# Supplementary Note: Residue-Level Changes in a Nanobody Against an Antibiotic Biosynthesis Monooxygenase

A single arginine stands out at the site studied here: it is the only basic side chain in a patch that otherwise combines acidic residues with leucines, aromatics and other nonpolar groups. The patch belongs to an antibiotic biosynthesis monooxygenase from Streptosporangiales, and the binder facing it is a nanobody, a single antibody domain. The structures described below are models, and every stated effect on binding comes from a calculated score of the interface, not from an experiment.

Target sequence, possibly one domain of the protein: MAATLMRIWRGWTRRSDADAYETYLLRTGLVGYTGVEGNRGVHMTRRDVGDNTEFCLVSLWDSWGAVRSFAGEDPALAVFYPEDDRFLVDRELVVSHYTIFDST

Starting nanobody sequence: EVQLVESGGGVVQPGGSLRLSCAASGSIEDAYIVAWYRQAPGKQRELVALISSDGSTYSADSVKGRFTISRVNAKDTVYLQMNSLRPEDTALYYCYMIDYEDGKREYYWGQGTLVTVSS

Here is the predicted structure of the unmutated complex.
Amino acid sequence: MAATLMRIWRGWTRRSDADAYETYLLRTGLVGYTGVEGNRGVHMTRRDVGDNTEFCLVSLWDSWGAVRSFAGEDPALAVFYPEDDRFLVDRELVVSHYTIFDST
Amino acid sequence: EVQLVESGGGVVQPGGSLRLSCAASGSIEDAYIVAWYRQAPGKQRELVALISSDGSTYSADSVKGRFTISRVNAKDTVYLQMNSLRPEDTALYYCYMIDYEDGKREYYWGQGTLVTVSS
Repeated sequence: MAATLMRIWRGWTRRSDADAYETYLLRTGLVGYTGVEGNRGVHMTRRDVGDNTEFCLVSLWDSWGAVRSFAGEDPALAVFYPEDDRFLVDRELVVSHYTIFDST
Repeated sequence: EVQLVESGGGVVQPGGSLRLSCAASGSIEDAYIVAWYRQAPGKQRELVALISSDGSTYSADSVKGRFTISRVNAKDTVYLQMNSLRPEDTALYYCYMIDYEDGKREYYWGQGTLVTVSS
């Protein structure tokens, strides 16, 4: 089935922690996203912003039902794991969703 | 299983203040999100404010500057300080918690406490 929703989350680490956090996301993110029925992929991206590294996770979903299976009853709330507190110096607590009206 | 019990609701005049409490039956130290929602008559439930495990907070635009969420882990309690109350703040207020237990996220709702703002 084609994705109909895009979910975007942003978080920031110190630049010195960025490689470790990237490794952590690859271990936890792959299983956490791909293990959910109705997830159609995730793009995990990063860029340096001053003394910090910004991570931007863009995930694709079939339905709000699939997103709620991932994020809980209120899909607007961000999903966190135990080690996030160790890495993140800032994070979005409420996340954005977009309806996909076309893709190629 | 964690139980959440809200208290502190009541009737207050416009411009007044109330402090809501959400007492948890278990530790909230590692709760990833504790939030306050509200539901006014005829409206959908909406997020009011939340506090995460690292102490960072969010407040909805409609209450920003007037409501403050805080937590006291030693008491396993989250508070919502509501100042400058308006009639449109009238609603049933619910506590919500997301916890991480045995490698899984668990979700808990309180029963709600009623806030009425009227003269």

Nanobody residues are numbered sequentially along this chain, not by an antibody scheme. The arginine is target Arg91, and its acidic surroundings include target Glu73, Asp74, Asp85 and Asp90. Target Leu77, Phe80, Leu93 and Val94 supply much of the nonpolar surface.

In the starting model, binder Asp54 in CDR2 forms a salt bridge with target Arg91, while Ser53 hydrogen-bonds to target Asp85. Binder Leu50 and Tyr58 lie against target Leu93, and Tyr58 also meets Val94. Ile33 of CDR1 and Tyr96 of CDR3 cover target Leu77. Elsewhere in CDR3, Tyr100 rests on target Pro82, Tyr107 on Gly72, and Arg105 on Val79, with a hydrogen bond from Arg105 to the backbone of Phe70. Framework residues Tyr37 and Trp109 hydrogen-bond to target Asp74 and Glu73.

Each trial applies its replacements to the template, meaning the design with the best prediction so far. The starting nanobody is the first template.

## 1. S56V

The replacement puts valine in place of Ser56, a CDR2 residue that makes only slight contact with target Leu93. Serine is small and polar; valine is branched and nonpolar.

The variant is a far poorer predicted binder than the template, which stays as it is. The model gives no reliable placement for Val56, so the contacts do not explain the size of the loss. A nonpolar residue beside a leucine might look suitable on paper, but that match alone does not secure a good prediction.

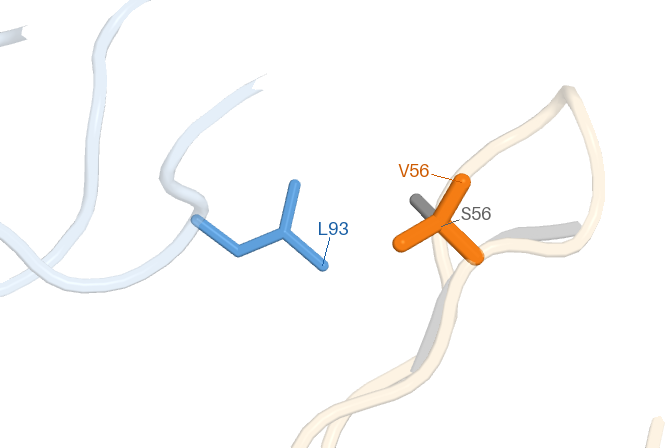
Close-up of S56V, with the old side chain in gray, the new one in orange and target Leu93 in blue. Each close-up shows one of several predicted models, with close polar atoms joined by dashes; only those that persist from model to model count as bonds in the text.

## 2. D54Q

Here glutamine replaces Asp54 in CDR2. The aspartate lies against target Arg91 and pairs with it in a salt bridge. Glutamine is longer and still polar, but carries no charge.

Predicted binding is reduced, and the template is retained. Gln54 is not short of partners: it hydrogen-bonds to target Arg91 and to the backbone of Asp85 and Leu88, and it also lies against Asp85. Binder Ser52 gains contact with target Leu93. A likely reason for the loss is that these neutral hydrogen bonds do not make up for the charge pairing with Arg91.

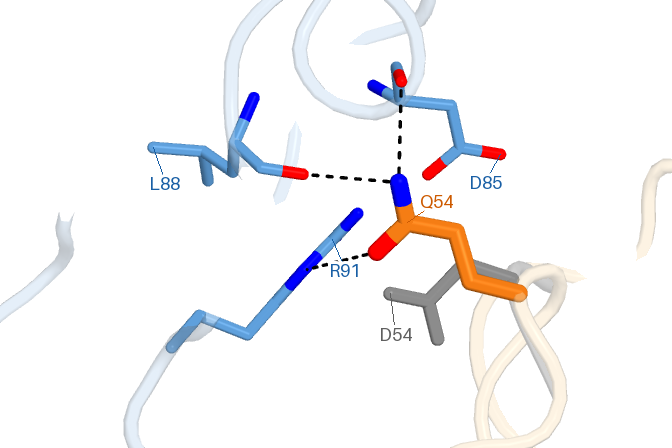
Close-up of D54Q, with target Asp85, Leu88 and Arg91 drawn.

## 3. D54G and Y107F

Two replacements are made together. Glycine takes the place of Asp54, removing the side chain that forms the salt bridge with target Arg91. In CDR3, phenylalanine takes the place of Tyr107, which rests on target Gly72; this keeps the aromatic ring but removes its hydroxyl group.

The pair underperforms the template in silico, so neither change is carried forward. Gly54 makes a hydrogen bond from its own backbone to target Asp85, and Phe107 covers both Ala71 and Gly72. Binder Ser56 also gains contact with target Leu93. The lost salt bridge probably contributes, in keeping with D54Q, but Y107F is not tested alone and its share is unknown.

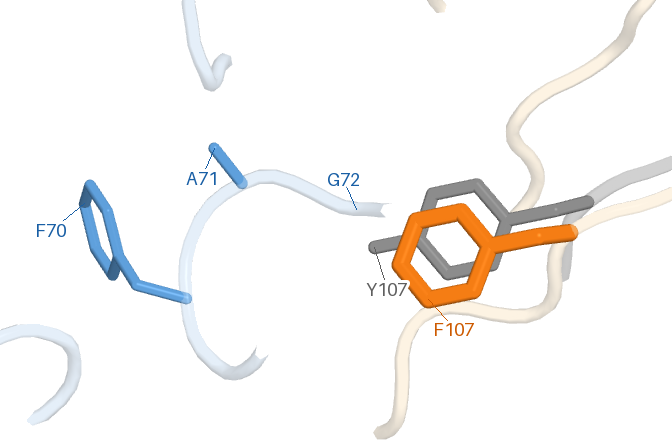
Close-up of Y107F, with target Phe70, Ala71 and Gly72 drawn.

## 4. I33H and V34L

This trial changes two neighbors in CDR1. Ile33, which sits on target Leu77, becomes histidine, a ring that can both make nonpolar contact and hydrogen-bond. Val34, which has no steady contact with the target, becomes the slightly larger leucine.

The double variant is predicted to bind better and becomes the new template. His33 covers target Leu77 and Phe80 and hydrogen-bonds to the backbone of Ala78. Leu34 still makes no steady contact, while binder Ser52 now meets target Leu93. The added reach and polarity of His33 offer a plausible reason for the gain, although this trial does not separate it from V34L.

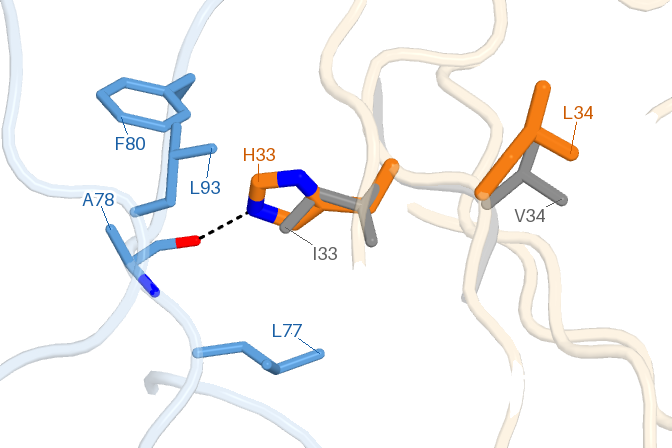
Close-up of I33H and V34L, with target Leu77, Ala78, Phe80 and Leu93 drawn.

## 5. Y32R

Arginine replaces Tyr32, the CDR1 residue next to His33. In the template, the tyrosine ring lies against target Phe80. The replacement exchanges an aromatic side chain for a long, flexible one with a positive charge.

In silico, the variant falls far behind the template, which does not change. Its interface is not modelled reliably, so no new contacts can be assigned to Arg32. One probable factor is the loss of an aromatic partner for Phe80, since a charged side chain is a poorer match for that nonpolar ring.

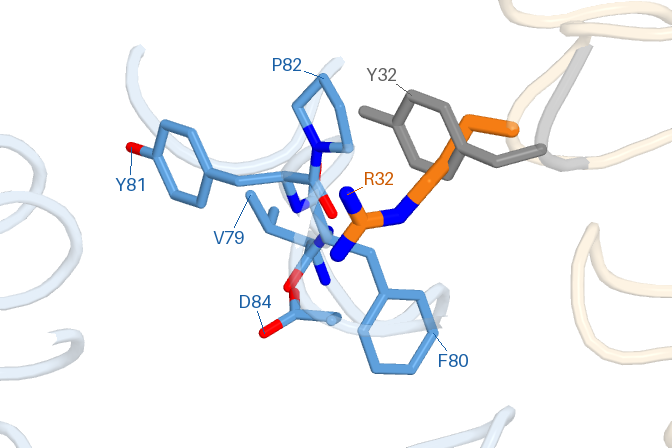
Close-up of Y32R laid onto the earlier design's pose, with target Val79, Phe80, Tyr81, Pro82 and Asp84 drawn.

## 6. L50F and Y100W

Both replacements introduce a larger aromatic group. Leu50 in CDR2, which contacts target Leu93, becomes phenylalanine. Tyr100 in CDR3, which covers target Tyr81 and Pro82, becomes tryptophan.

Together they are predicted to bind far worse, and the template remains in place. Neither Phe50 nor Trp100 has a dependable modelled position. The extra bulk may not fit at one or both sites, but the trial cannot tell which replacement is responsible.

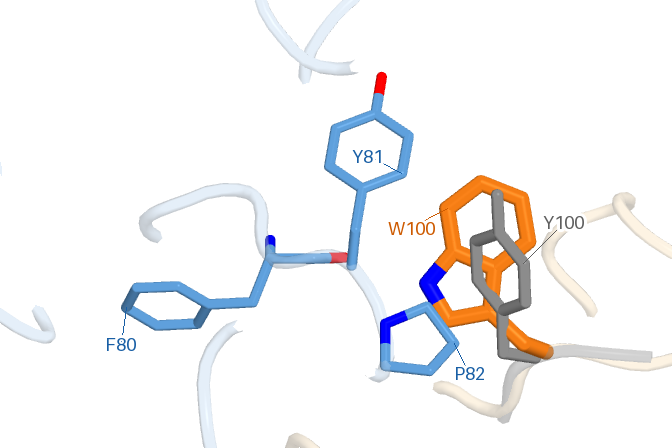
Close-up of Y100W laid onto the earlier design's pose, with target Phe80, Tyr81 and Pro82 drawn.

## 7. S56I

The replacement returns to position 56, now in the template carrying His33 and Leu34. Ser56 makes only passing contact with target Arg91 and Leu93. Isoleucine gives this position a larger, fully nonpolar side chain.

Predicted binding is improved, and Ile56 joins the template. It settles against target Asp90 and Leu93. His33 also reaches Leu93, and binder Leu50 adds contact with Leu77. There is a possible cost: Asp54 loses some of its contact with Arg91 and lies near the like-charged Asp85. The larger nonpolar contact with Leu93 probably helps. Why valine fares so differently in the first trial is not clear, particularly as the two were tested in different templates.

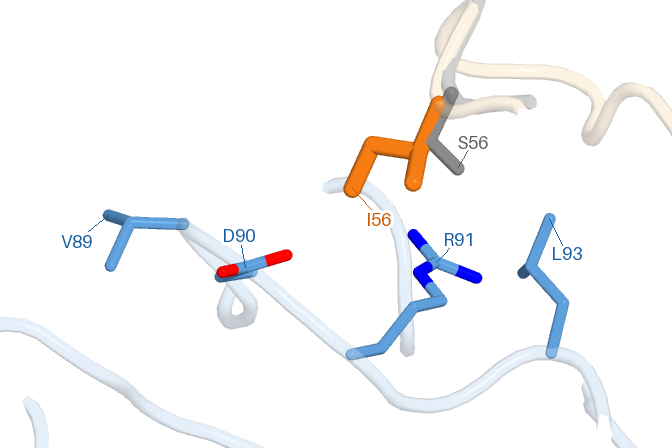
Close-up of S56I, with target Val89, Asp90, Arg91 and Leu93 drawn.

## 8. E29S

Serine replaces Glu29 in CDR1. The glutamate has no steady contact with the target, so the change removes a negative charge and shortens a side chain away from the modelled interface.

The variant is a poorer predicted binder, and Glu29 is kept. Ser29 makes no steady contact either, and no other contact changes are seen. The contacts therefore give no reason for the result.

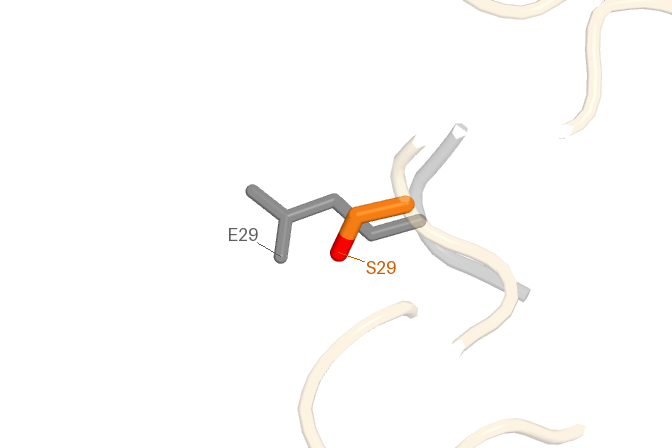
Close-up of E29S, where no target residue is close enough to be drawn.

## 9. L50M

Methionine replaces Leu50, which contacts target Leu77 and Leu93 in the current template. Both side chains are nonpolar, but methionine is longer and more flexible.

Despite the similarity, predicted binding is greatly reduced, and the template keeps its leucine. Met50 still covers Leu77 and Leu93, while Ile56 gains contact with target Arg91. The more telling change is at His33, which loses its packing against both leucines. Methionine's different shape may disturb this shared nonpolar cluster even though its own contacts persist.

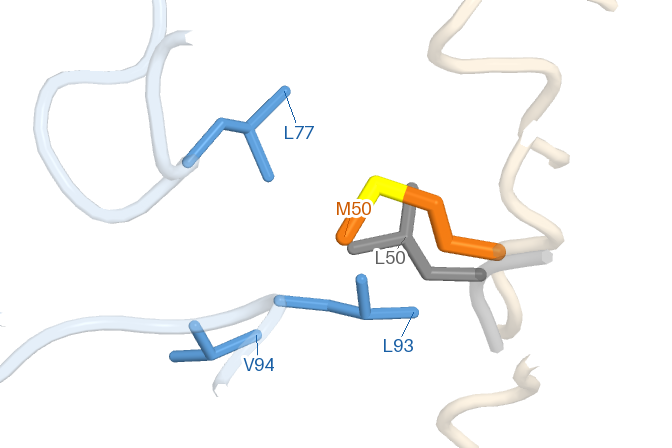
Close-up of L50M, with target Leu77, Leu93 and Val94 drawn.

## 10. H33R

Arginine replaces His33. In the template, the histidine covers target Leu77, Phe80 and Leu93 and hydrogen-bonds to the backbone of Ala78. Arginine can also donate hydrogen bonds, but it is longer and carries a firm positive charge.

The variant is predicted to bind far worse, leaving His33 in the template. No trustworthy placement emerges for Arg33. A probable reason is that a large charged group is poorly suited to these nonpolar surroundings.

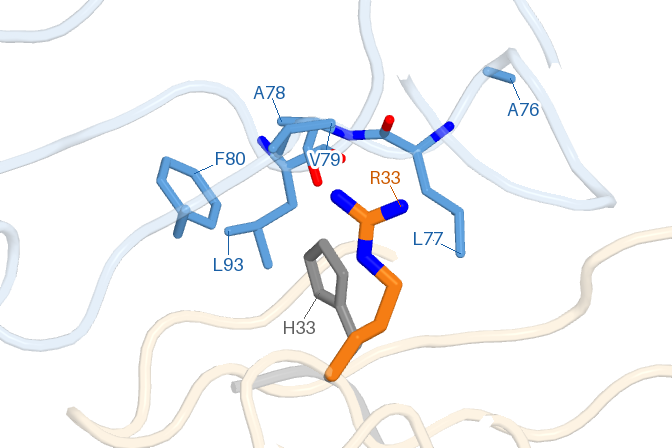
Close-up of H33R laid onto the earlier design's pose, with target Ala76, Leu77, Ala78, Val79, Phe80 and Leu93 drawn.

## 11. Y100Q

Glutamine replaces Tyr100 in CDR3, where the aromatic ring covers target Tyr81 and Pro82. The new side chain is polar and has no ring.

In silico, this variant greatly underperforms the template, which is unchanged. Gln100 makes only faint contact with Phe80 and Tyr81, and binder Arg105 loses its hydrogen bond to the backbone of Phe80. The loss of aromatic contact surface is a likely contributor.

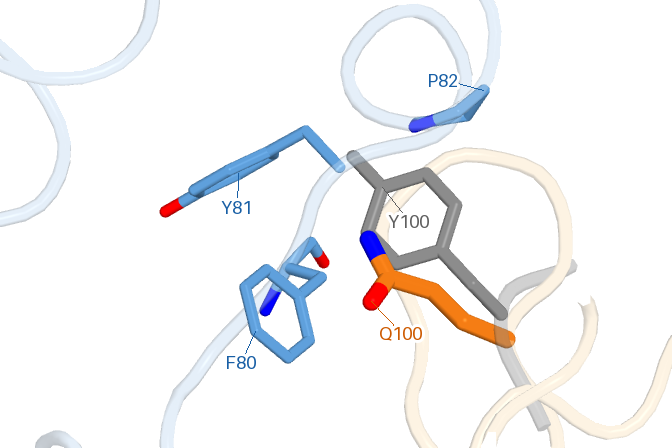
Close-up of Y100Q, with target Phe80, Tyr81 and Pro82 drawn.

## 12. I56K and Y100D

Two replacements add charge in different parts of the interface. Ile56, which contacts target Asp90 and Leu93, becomes lysine. Tyr100, which covers Tyr81 and Pro82, becomes aspartate.

Predicted binding is essentially unchanged, and the template is not replaced. Lys56 forms a salt bridge with Asp90 and lies against Arg91 and Leu93. Asp100 keeps only a trace of contact with Pro82, while His33 loses Leu93 and Arg105 again loses the Phe80 backbone. The new salt bridge may offset losses elsewhere, but the paired design cannot establish that. It also leaves open whether Asp100 would be tolerated alone.

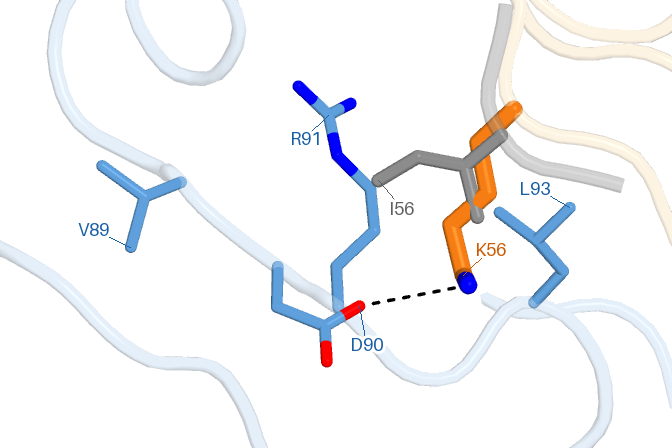
Close-up of I56K, with target Val89, Asp90, Arg91 and Leu93 drawn.

## 13. H33I

Isoleucine replaces His33, restoring the starting residue at this position while Leu34 and Ile56 remain. The histidine covers target Leu77, Phe80 and Leu93 and hydrogen-bonds to the backbone of Ala78.

The result is a much poorer predicted binder, so histidine stays. Ile33 makes only marginal contact with Phe80 and Leu93. Binder Arg105 switches its hydrogen bond from the backbone of Phe80 to that of Phe70, and Trp109 no longer lies against Glu73. Losing histidine's polar contact along with much of its nonpolar coverage probably explains part of the decline. Because Leu34 is unchanged, this trial isolates the value of His33 in the current template.

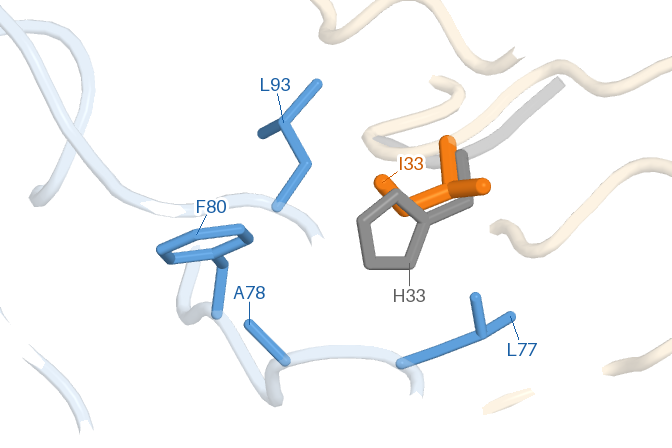
Close-up of H33I, with target Leu77, Ala78, Phe80 and Leu93 drawn.

## 14. D30S

Serine replaces Asp30 in CDR1. Like nearby Glu29, Asp30 has no steady contact with the target, and the replacement removes its negative charge.

This variant outperforms the template in silico and takes its place. Ser30 makes no steady contact, and the only recorded shift is a loss: Tyr96 no longer lies firmly against target Leu77. The contacts do not account for the gain. Simply having less negative charge is not a sufficient explanation, because E29S also removes one and is predicted to be worse.

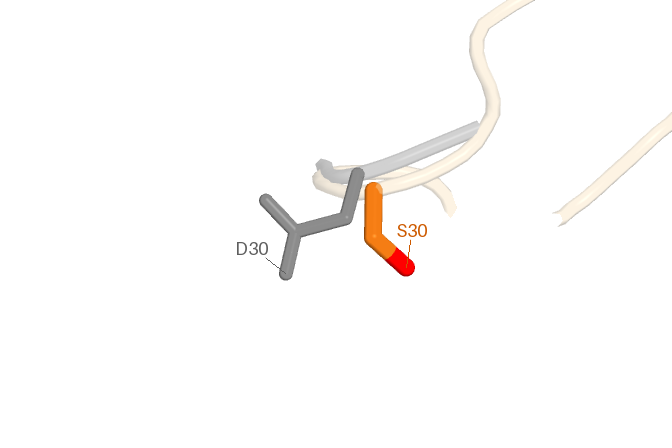
Close-up of D30S, where no target residue is close enough to be drawn.

## 15. E106Y

Tyrosine replaces Glu106 in CDR3. The glutamate makes no steady contact with the target, and the change exchanges its charge for a large aromatic ring.

There is no meaningful change in predicted binding, and the template keeps Glu106. Tyr106 also remains without steady contact, although Tyr96 regains its position against Leu77. With no direct role visible at position 106, a near-neutral result is unsurprising.

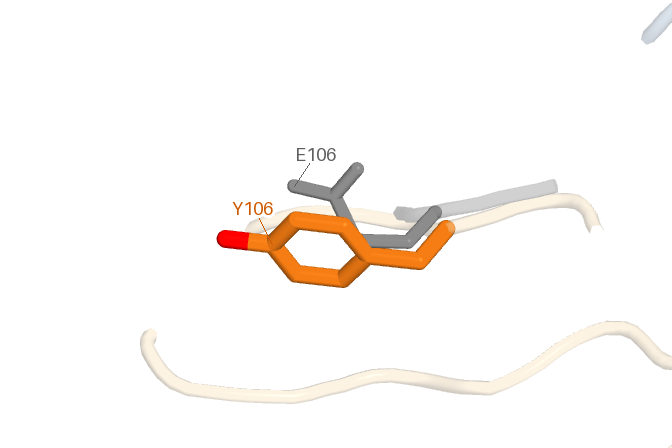
Close-up of E106Y, where no target residue is close enough to be drawn.

## 16. S52E

Glutamate replaces Ser52 in CDR2. The small serine rests against target Leu93, whereas glutamate is longer and negatively charged.

Predicted binding drops sharply, and the template keeps serine. The variant has no reliable modelled arrangement at this position. The likely difficulty is placing a larger, charged side chain beside nonpolar Leu93.

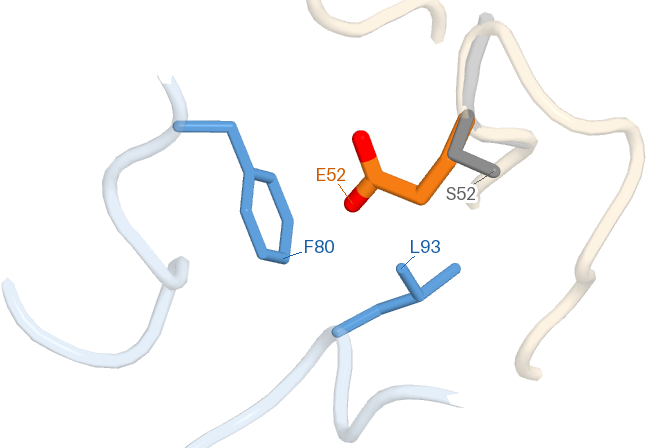
Close-up of S52E laid onto the earlier design's pose, with target Phe80 and Leu93 drawn.

## 17. Y96A

Alanine replaces Tyr96 in CDR3, removing a large aromatic side chain. In the template, that ring makes only light contact with target Glu73 and Leu77.

The variant is a far worse predicted binder, and Tyr96 is retained. Ala96 has no steady contact. Around it, Ile98 moves onto Leu77, Tyr107 onto Glu73 and Asp54 against Asp85, while His33 loses both Leu77 and Leu93. The missing bulk probably allows the surrounding interface to shift, making Tyr96 more important than its own light contacts suggest.

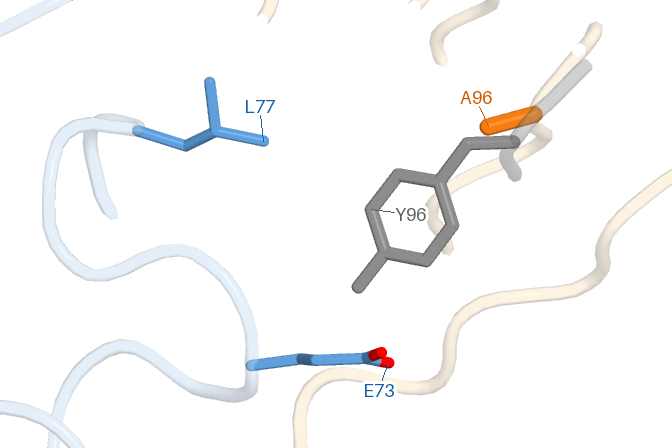
Close-up of Y96A, with target Glu73 and Leu77 drawn.

## The resulting design

The best predicted binder is the template from trial 14, which combines D30S, I33H, V34L and S56I. It is predicted to bind far better than the starting nanobody, and its modelled interface is confident.

Final nanobody sequence: EVQLVESGGGVVQPGGSLRLSCAASGSIESAYHLAWYRQAPGKQRELVALISSDGITYSADSVKGRFTISRVNAKDTVYLQMNSLRPEDTALYYCYMIDYEDGKREYYWGQGTLVTVSS

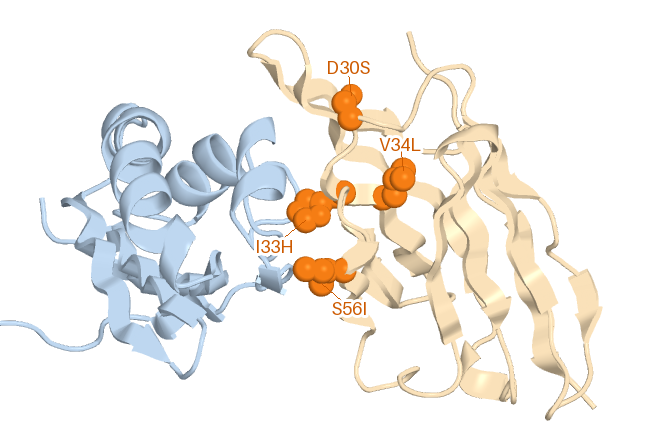
The whole final complex, with the target in pale blue, the binder in pale orange and the side chains that differ from the start as orange spheres.

## What this target wants from a binder

The predictions favor a nonpolar center with a few well-placed polar contacts. Binder position 33 is the clearest example. Histidine suits target Leu77, Phe80 and Leu93 while also reaching the backbone of Ala78; isoleucine and arginine are both much worse there. Position 50 favors leucine, since even methionine is costly. Phenylalanine also appears in a poor design, but only alongside Y100W.

Near target Leu93, position 52 favors a small serine over glutamate. Isoleucine at position 56 helps in the later template, yet valine fails in the starting one, so a general preference for nonpolar residues is not established. Lysine at 56 can pair with Asp90, but its separate effect is unknown.

At position 54, an acidic side chain is favored for its salt bridge with target Arg91. Tyrosines at 32 and 96 appear valuable. Tyr100 is preferred over glutamine, although the neutral result of Y100D with I56K prevents a firm rule about every replacement there.

Residues without direct contact still deserve attention: glutamate is favored at 29 and serine at 30, for reasons the contacts do not reveal, while 106 tolerates tyrosine. Tyr37, Ser53, Tyr58, Arg105 and Trp109 contribute modelled contacts but are never varied, so their importance remains an expectation. Overall, the predictions advise against placing charge in the leucine-rich center, trimming the supporting aromatics or giving up the acidic partner of Arg91.